Interviewer: Let's start with the two sequences. The target is META domain-containing protein from Mongoliibacter ruber, possibly just one domain of it.
Target sequence: MNACNTDEFEGCPLSYTVKTGDFDLTNSWAFVGFRTKGAGGIDFPPCDTYAGAAVTLGKVNLTFTQNPSSQENGFFEFAGASVVNSFTGSYRTFGNGRIEALNRLAITLIAGNEVLSNYENRYLQGLRNMESYRIQNNMLMIAFNGDLEEMIFVLIES
The binder is a 70-residue minibinder, and its starting sequence is the first template.
Starting binder sequence: MSENKKSVKIQFYEKDGKSYALPVNKDGDKVEASLKDLDTGEIIASKDDEDALKEALKKLGFKQLKKKKQ

Folding the sequences together gives this model.
Amino acid sequence: MNACNTDEFEGCPLSYTVKTGDFDLTNSWAFVGFRTKGAGGIDFPPCDTYAGAAVTLGKVNLTFTQNPSSQENGFFEFAGASVVNSFTGSYRTFGNGRIEALNRLAITLIAGNEVLSNYENRYLQGLRNMESYRIQNNMLMIAFNGDLEEMIFVLIES
Amino acid sequence: MSENKKSVKIQFYEKDGKSYALPVNKDGDKVEASLKDLDTGEIIASKDDEDALKEALKKLGFKQLKKKKQ
């Protein structure tokens, strides 16, 4: 059993220093983890995600930009680093917190171990299936999976 | 005199099958710590002293999320 995969193990530190102020979606965000809405617990990235460094806020991240997408008119680019690989995708917003991503992502081809790759696949799939978002106190929550789950992000300290 | 230093630190808590965020805002000597329900955004408790709020939360059965669960 991997050290950081169970509820009983001490894992990576979980204190995030974040940028102050109110911000909109078009910022850089550090990924915190997944949650099921209405339930307790957060499914944080495996500790191996932070290998070789002190827990560094922002290793898994997401930046929404205003650069037009080359894939589809009316979409803009997002980009970031996942657990193992980097990615670029396309998104658009509709107002009132609705968001849509195109299914296609450009992803680098770095091989990770099974635990990291499984978590990465879940993260990238969450991004493909974004449904809505909300921003509260420097946190971004992106809902997916029929509004049952959220990805939690915090605004990265510059 | 003193540098006006602003910072935000966010930690996460769990109680009774629900998750909460604890942003701690510091603006020089002023501290605002407020526990928020991650589902509703509602402030459940707040104090101007981080350690006092954390101690009260501990007495009320909140557990800080340091890994997957505890």
């Amino acid at each position: 059993m991997n050290a950081c995969n169970t509820d009983e193990f001490e894992g990576c530190p979980l204190s995030y220093t974040v940028k102050t102020g109110d911000f909109d979606l078009t910022n850089s965000w550090a990924f915190v983890g997944f949650r099921t809405k209405g339930a307790g617990g957060i499914d944080f990235p495996p500790c191996d995600t932070y290998a070789g460094a002190a827990v560094t806020l922002g290793k898994v991240n997401l930046t929404f930009t205003q650069n037009p997408s080359s894939q589809e008119n009316g979409f803009f680019e997002f980009a970031g680093a996942s657990v193992v690989n980097s990615f670029t995708g396309s998104y658009r917003t509709f107002g009132n917190g609705r968001i849509e991503a195109l299914n296609r992502l450009a992803i680098t081809l770095i091989a990770g171990n099974e635990v990291l790759s499984n978590y990465e696949n879940r993260y990238l799939q969450g991004l493909r299936n974004m449904e809505s978002y909300r921003i509260q106190n420097n946190m971004l929550m992106i809902a997916f999976n029929g509004d049952l789950e959220e990805m939690i992000f915090v605004l990265i300290e510059s | 005199m003193s540098e006006n230093k602003k910072s935000v630190k966010i930690q996460f808590y769990e109680k009774d099958g629900k998750s909460y965020a604890l942003p701690v805002n510091k603006d020089g000597d002023k501290v605002e710590a407020s526990l928020k329900d991650l589902d509703t955004g509602e402030i459940i408790a707040s104090k101007d002293d981080e350690d006092a709020l954390k101690e009260a939360l501990k007495k009320l059965g909140f557990k800080q999320l340091k890994k997957k669960k505890q």
Where does the binder sit?

Designer: Its first strand runs beside a target strand: binder V8 and I10 pair backbone to backbone with the target's V18 and Y16. Binder F12 sits among the target's Y16, V32, I42, M139 and I152. Binder E14, G17 and S19 meet the target's glycine-rich loop at G40 and G41, while L38 and D39 sit by the target's R35. Near the binder's tail, L65 packs against the target's G41, I42 and F44. Everything here, poses and verdicts alike, is inferred from computed structures; nothing was measured. A mutant becomes the new template only if it is predicted to bind better.

Interviewer: True or false: relative to the template, I10->N + S19->P + L65->F + K67->R would favor binding to the target.

Designer: False; it is predicted to disfavor binding, by a large margin. The model no longer settles on a docked arrangement. In the template, I10 packs on the target's V18 and M139, S19 hydrogen-bonds to the backbone of G41, L65 fills the I42 and F44 patch, and K67 rests on E10. Asparagine is a polar swap for a greasy side chain and proline cannot replace serine's hydroxyl, which may contribute, but four substitutions together can't be separated.

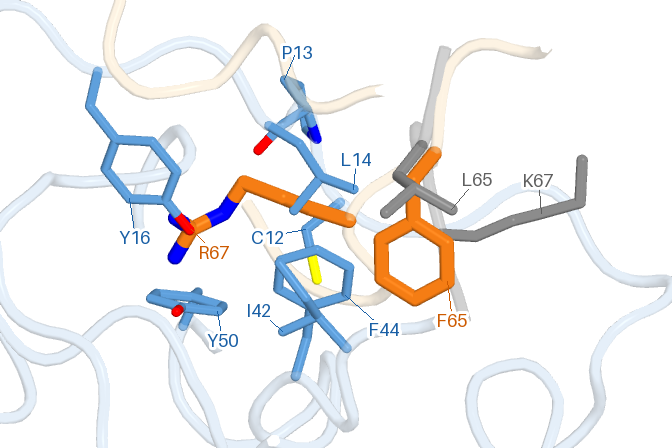
Close-up of K67->R and L65->F laid onto the earlier design's pose, with old side chains gray, new ones orange and target residues, including C12, P13, I42 and F44, blue. In every panel, a dashed line is a polar contact in that particular model; the text goes by what most predictions agree on, which may be fewer bonds.

Interviewer: Would Q11->W + F12->Y + P23->K + K69->R help or hurt the interaction with the target?

Designer: Hurt, and badly, according to the prediction: the docked pose is lost. Q11 packs on the target's S15, and F12 is buried among Y16, V32, I42, M139 and I152. P23 only grazes N137, and K69 has no lasting contact. Tyrosine's added hydroxyl may be unwelcome in so nonpolar a pocket, though the mutant doesn't isolate it.

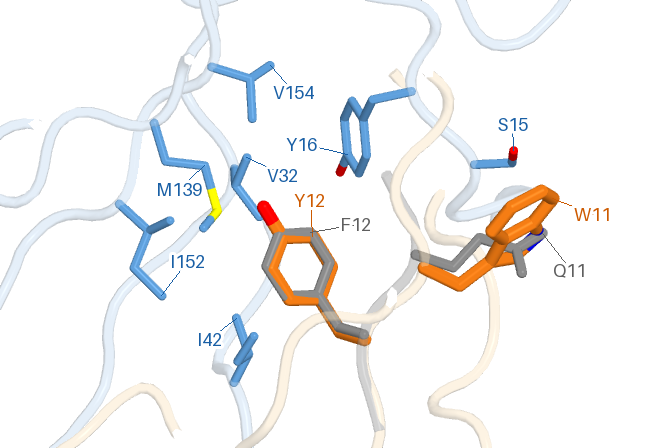
Close-up of F12->Y and Q11->W laid onto the earlier design's pose, with the target's S15, Y16, V32, I42, M139, I152 and V154.

Interviewer: Is K6->Q + L38->A harmful or helpful?

Designer: Harmful, apparently, and the predicted loss is large, again with no reliable pose. K6 merely brushes the target's T20. L38 does more: its side chain packs on R35 and M139, and its backbone hydrogen-bonds to R134. Alanine keeps a backbone but gives up most of the nonpolar bulk, a likely part of the problem.

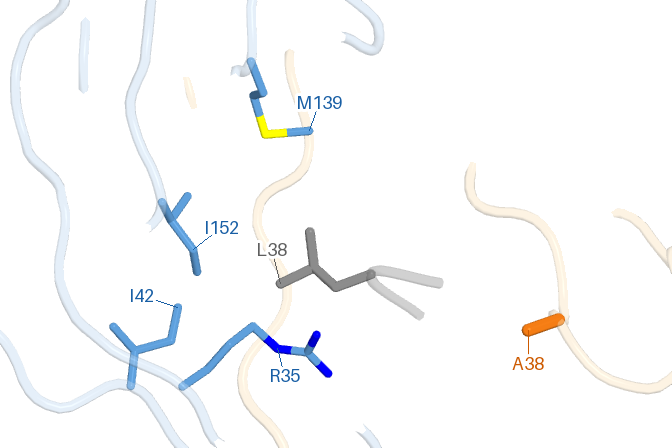
Close-up of L38->A laid onto the earlier design's pose, with the target's R35, I42, M139 and I152.

Interviewer: Does L38->Y + K69->L strengthen the binding of the binder to the target?

Designer: No, predicted binding gets much weaker, and the model finds no dependable placement. This time L38 is replaced by something larger, beside the same R35 and M139. Perhaps the spot suits leucine's size, with alanine too small and tyrosine too big. K69 has no steady contact in this template, so its share is unclear.

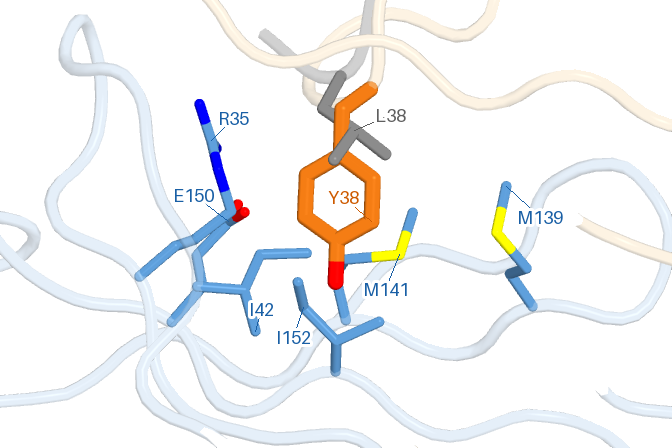
Close-up of L38->Y laid onto the earlier design's pose, with the target's R35, I42, M139, M141, E150 and I152.

Interviewer: Which direction does binding move with E14->P + L65->A?

Designer: Downward, steeply, in the prediction, and the pose goes with it. E14 packs on the target's G40 and its side chain hydrogen-bonds to the backbone of G41; L65 covers G41, I42 and F44. Proline has no carboxylate to make that bond, and alanine is a small stand-in for leucine. Either could be costly.

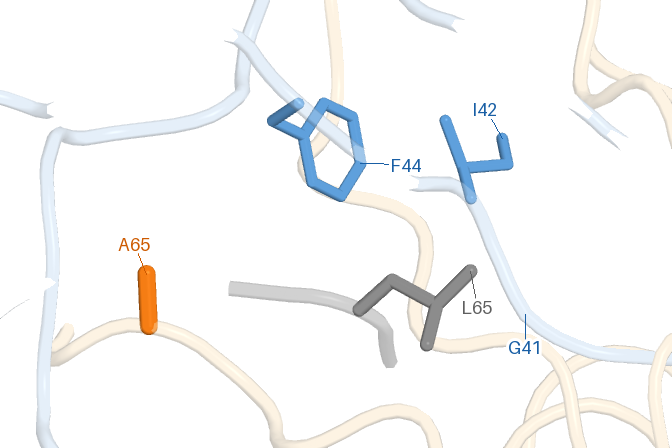
Close-up of L65->A laid onto the earlier design's pose, with the target's G41, I42 and F44.

Interviewer: True or false: K18->E + Q70->N would favor binding.

Designer: False; it is predicted to disfavor binding strongly, with no trustworthy pose. That is surprising, because both residues are marginal: K18 skims the target's A39 and G40, and Q70 skims F9. The contacts don't explain so large a drop.

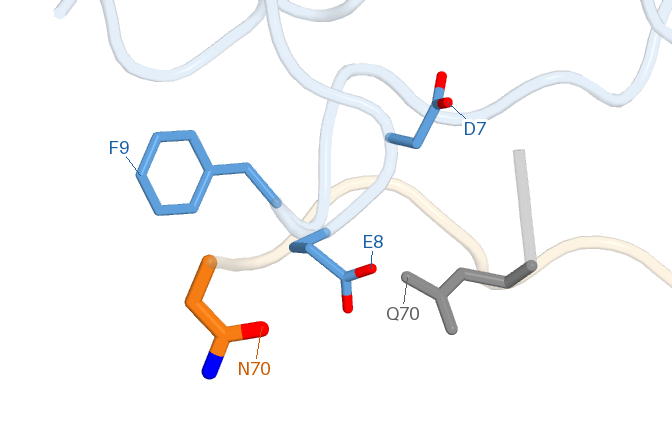
Close-up of Q70->N laid onto the earlier design's pose, with the target's D7, E8 and F9.

Interviewer: Would K66->F + K67->G help or hurt?

Designer: Help, and by a large margin, in the prediction. This mutant becomes the template. K66 only grazes the target's E10 and L14, whereas F66 packs on G11, C12 and P13. K67 gives up its contact with E10, but G67 pairs backbone to backbone with C12. Next door, K68 gains a backbone pairing with C47, and K69 now packs on C47. An aromatic ring probably suits this patch better than a charged lysine, though the two substitutions arrive together.

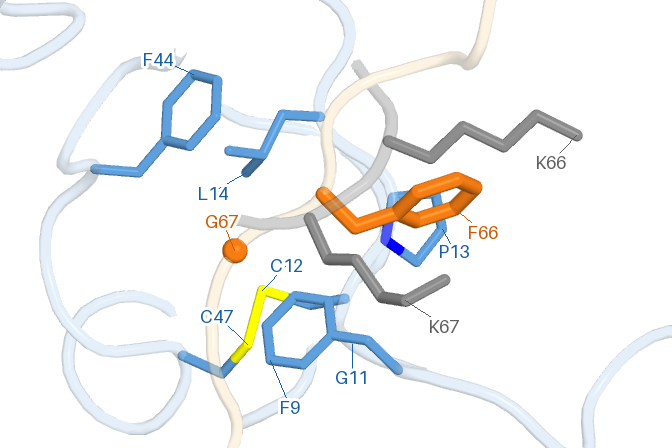
Close-up of K67->G and K66->F, with the target's F9, G11, C12, P13, L14, F44 and C47.

Interviewer: Against that new template, is P23->I + G41->D harmful or helpful?

Designer: Neither, apparently; predicted binding is about the same, so the template stays. I23 now packs on the target's N137. D41 forms a salt bridge with R134 and touches Q136, where K36 also gains a hydrogen bond. Meanwhile L38 loses its packing on M139. The gains may simply be offset by that loss.

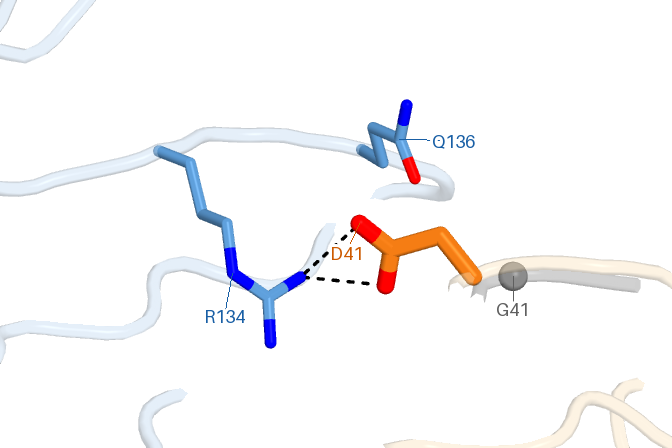
Close-up of G41->D, with the target's R134 and Q136.

Interviewer: Does S19->N + L65->I strengthen binding?

Designer: No, it is predicted to be far weaker. Yet the contacts look respectable: N19 hydrogen-bonds to the backbone of the target's A39 and G41 and packs on G40, I65 still covers G41, I42 and F44, and I10 adds V154. Nothing in that list accounts for the result.

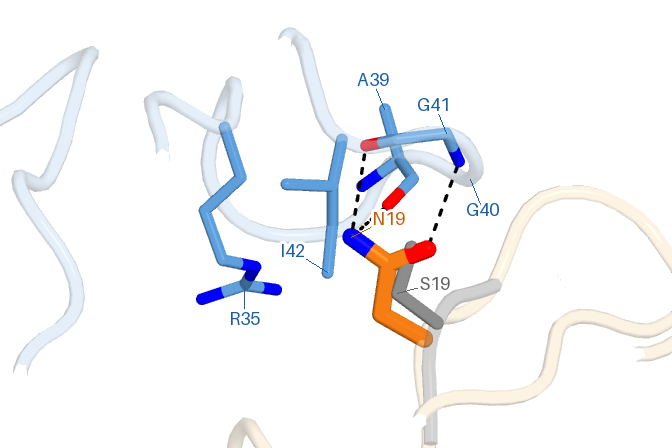
Close-up of S19->N, with the target's R35, A39, G40, G41 and I42.

Interviewer: Which direction does binding move with I10->Y + K68->I?

Designer: Downward, plainly, in the prediction. Y10 packs on the target's Y16, N138, M139 and V154, but loses I10's backbone pairing with Y16 and its contact with V18. F66 also lets go of C12 and P13, and Q11 of S15. I68 keeps its backbone pairing with C47. Tyrosine's bulk may be what disturbs the strand.

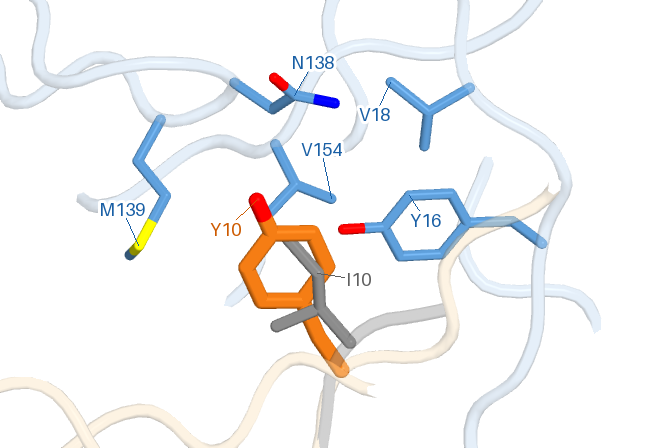
Close-up of I10->Y, with the target's Y16, V18, N138, M139 and V154.

Interviewer: True or false: S19->E + G67->A would favor binding.

Designer: False; a large loss is predicted. E19 gains a salt bridge with the target's R35 and hydrogen bonds to the backbone of G40 and G41. A67 keeps its pairing with C12 and touches L14 and F44. But E14 and G17 both lose their contacts with G40. A larger, charged side chain at 19 may crowd that loop.

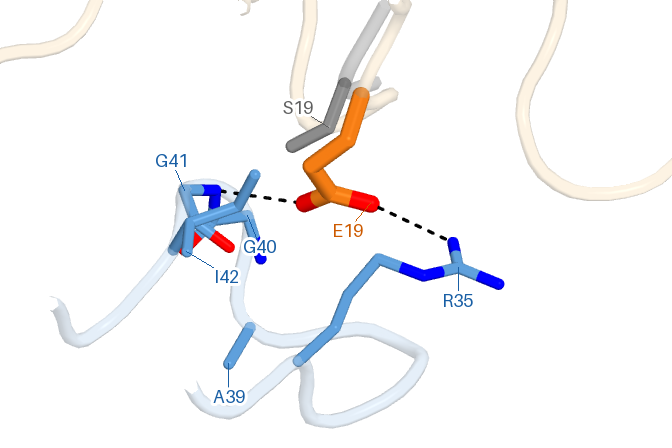
Close-up of S19->E, with the target's R35, A39, G40, G41 and I42.

Interviewer: Would E14->K + K36->I help or hurt?

Designer: Hurt, severely, as modelled. K14 just skims the target's G41, losing both the packing on G40 and the hydrogen bond. I36 trades a hydrogen bond to N137 for packing on it. Lysine reverses glutamate's charge, which may be why it can't take over the old role.

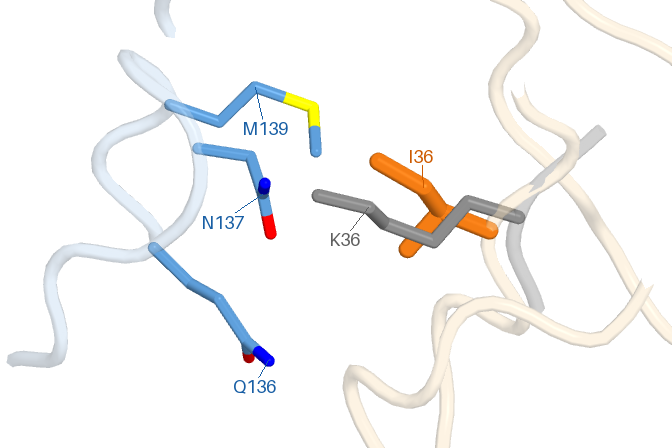
Close-up of K36->I, with the target's Q136, N137 and M139.

Interviewer: Is K36->Y + E42->K harmful or helpful?

Designer: Harmful, apparently, with a plain predicted loss rather than a drastic one. Y36 keeps the hydrogen bond to the target's N137 and adds packing there, while position 42 touches nothing steadily before or after. The contacts leave the loss unexplained.

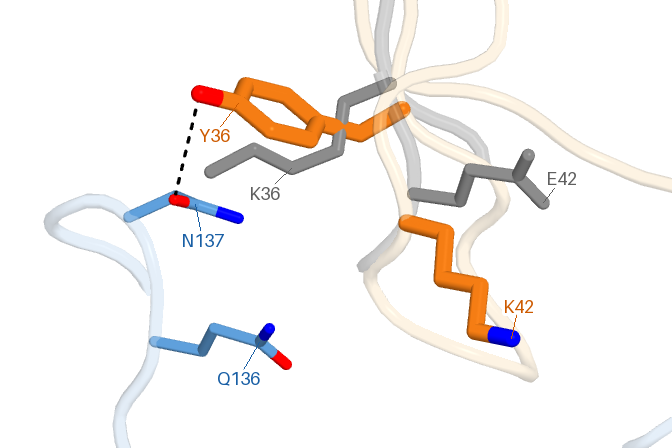
Close-up of K36->Y and E42->K, with the target's Q136 and N137.

Interviewer: Does I10->M + D39->L strengthen binding?

Designer: No, predicted binding falls sharply, and no convincing pose survives. I10 pairs with the target's Y16 and packs on V18 and M139. D39 forms a salt bridge with R35 and hydrogen-bonds to the backbone of G38. Leucine has no charge to offer that arginine, a probable cost.

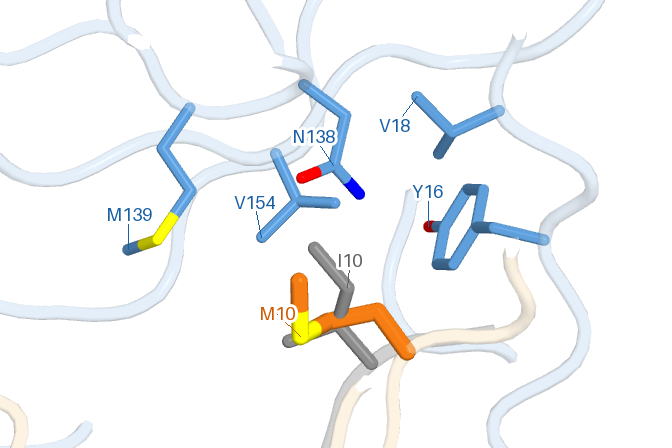
Close-up of I10->M laid onto the earlier design's pose, with the target's Y16, V18, N138, M139 and V154.

Interviewer: Which direction does binding move with V8->M + K36->M?

Designer: Upward, plainly, in the prediction, so this mutant is the new template. M8 keeps the backbone pairing with the target's V18 and the packing on it, exchanging T20 for N138. M36 drops the hydrogen bond to N137 but packs on Q136, N137 and M139. Methionine is long and nonpolar, which may suit M139 better than lysine's charge.

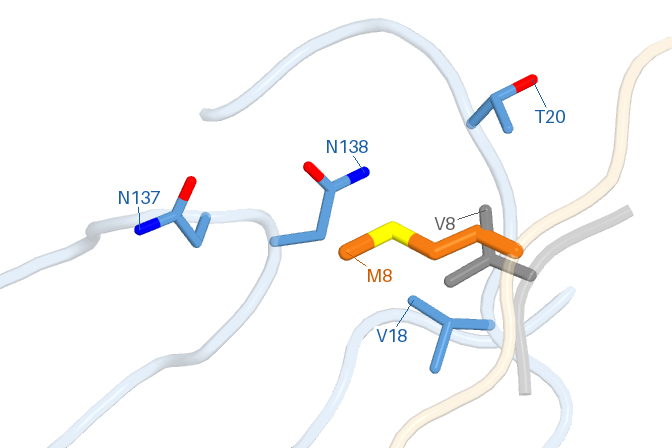
Close-up of V8->M, with the target's V18, T20, N137 and N138.

Interviewer: True or false: relative to this template, M8->A + M36->Y would favor binding.

Designer: False; it is predicted to disfavor binding heavily. A8 loses the pairing with the target's V18 and barely meets Y16. Y36 regains a hydrogen bond to N137 and still touches M139, while E14 loses its bond to the backbone of G41. Alanine is probably too short to cover what methionine did.

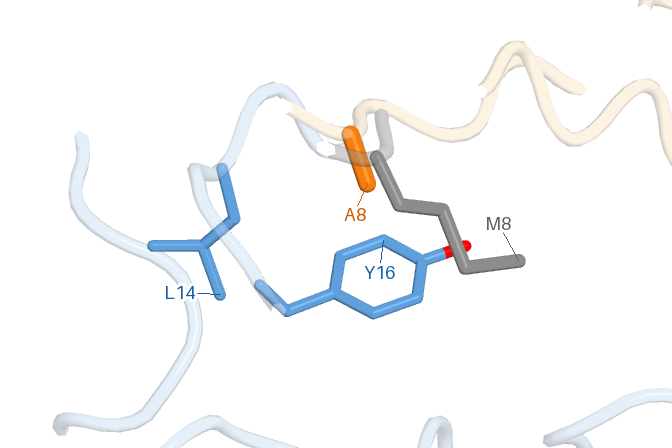
Close-up of M8->A, the old binder laid onto the new pose, with the target's L14 and Y16.

Interviewer: Would E14->L + K69->V help or hurt?

Designer: Hurt, by a wide predicted margin. L14 still packs on the target's G40 but lacks the carboxylate that bonds to G41's backbone. V69 only skims E10, G11 and C47, where K69 packs on G11 and C47, and D39 loses its hydrogen bond to G38. Valine's shorter side chain may explain the thinner contact at 69.

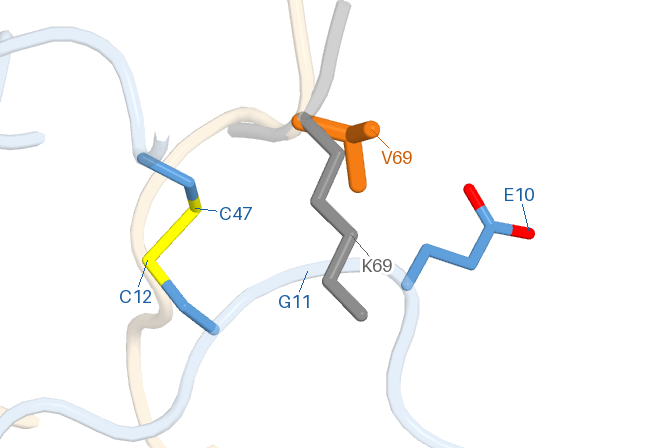
Close-up of K69->V, with the target's E10, G11, C12 and C47.

Interviewer: Is I10->F + E14->K harmful or helpful?

Designer: Harmful, apparently, and the predicted drop is large. F10 packs on the target's Y16, M139 and V154 but loses the backbone pairing with Y16. K14 keeps G40 without the bond to G41. F12 also slips off Y16 and I152, and Q11 off S15. As with tyrosine, a bulky ring at 10 may push the strand out of register with its neighbors.

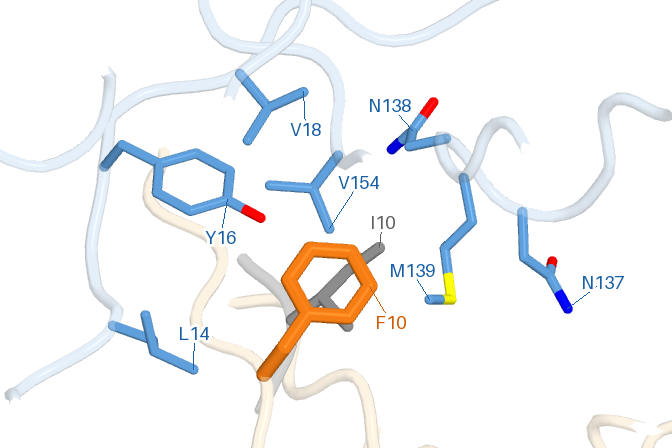
Close-up of I10->F, with the target's L14, Y16, V18, N137, N138, M139 and V154.

Interviewer: Does P23->I + K26->R + L35->I + K69->L strengthen binding?

Designer: Yes, predicted binding is plainly stronger, and this mutant becomes the template. I23 packs on the target's N137, L69 keeps K69's packing on G11 and C47, and Q11 gains a hydrogen bond to S15. R26 and I35 touch nothing steadily. Leucine may suit the C47 patch by being nonpolar, but no substitution here can claim the credit alone.

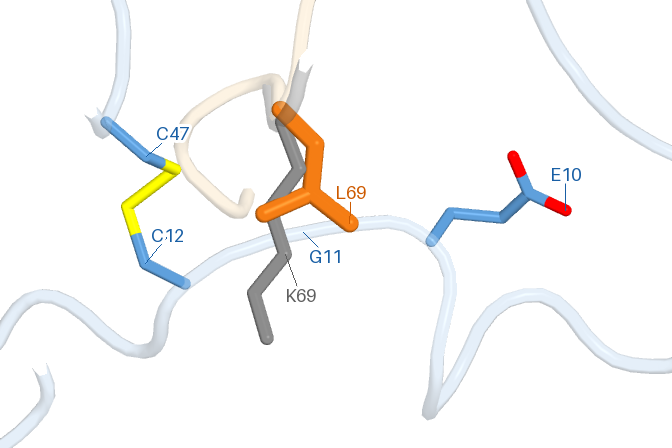
Close-up of K69->L, with the target's E10, G11, C12 and C47.

Interviewer: So which design stands best overall?

Designer: That one, carrying V8->M, P23->I, K26->R, L35->I, K36->M, K66->F, K67->G and K69->L. It is predicted to bind far better than the starting design.
Best binder sequence: MSENKKSMKIQFYEKDGKSYALIVNRDGDKVEASIMDLDTGEIIASKDDEDALKEALKKLGFKQLFGKLQ

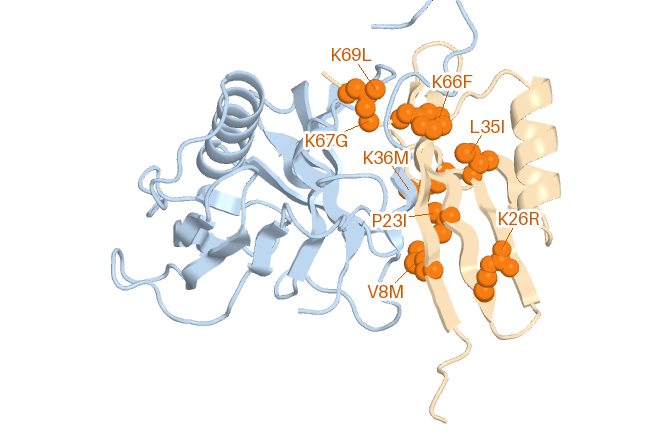
The whole final complex, target pale blue and binder pale orange, with the side chains that differ from the start shown as orange spheres.

Interviewer: What does this target want from a binder?

Designer: The predictions favor a first strand that pairs with the target's Y16 and V18. Isoleucine at 10 outlasts asparagine, tyrosine, methionine and phenylalanine, though each was tried with other substitutions. Methionine at 8 looks good and alanine poor. Phenylalanine at 12 fills the nonpolar pocket.

Facing the target's glycine loop, keep glutamate at 14 and the small serine at 19; every replacement tried fared far worse, always in company. Glutamate's reason is less certain, since the best design keeps its packing on G40 but not its bond to G41. Near R35, leucine at 38 and an acidic aspartate at 39 are the safer choices.

At 36, methionine appears in the better designs, while isoleucine and tyrosine appear only in weaker ones. In the tail, keep leucine at 65, an aromatic at 66 and glycine at 67, with leucine at 69 over G11 and C47. Avoid polar or shrunken side chains in the greasy spots, and avoid losing the acid at 14. Above all, don't trust a new contact by itself: asparagine and glutamate at 19 both gain hydrogen bonds in mutants predicted to be far worse.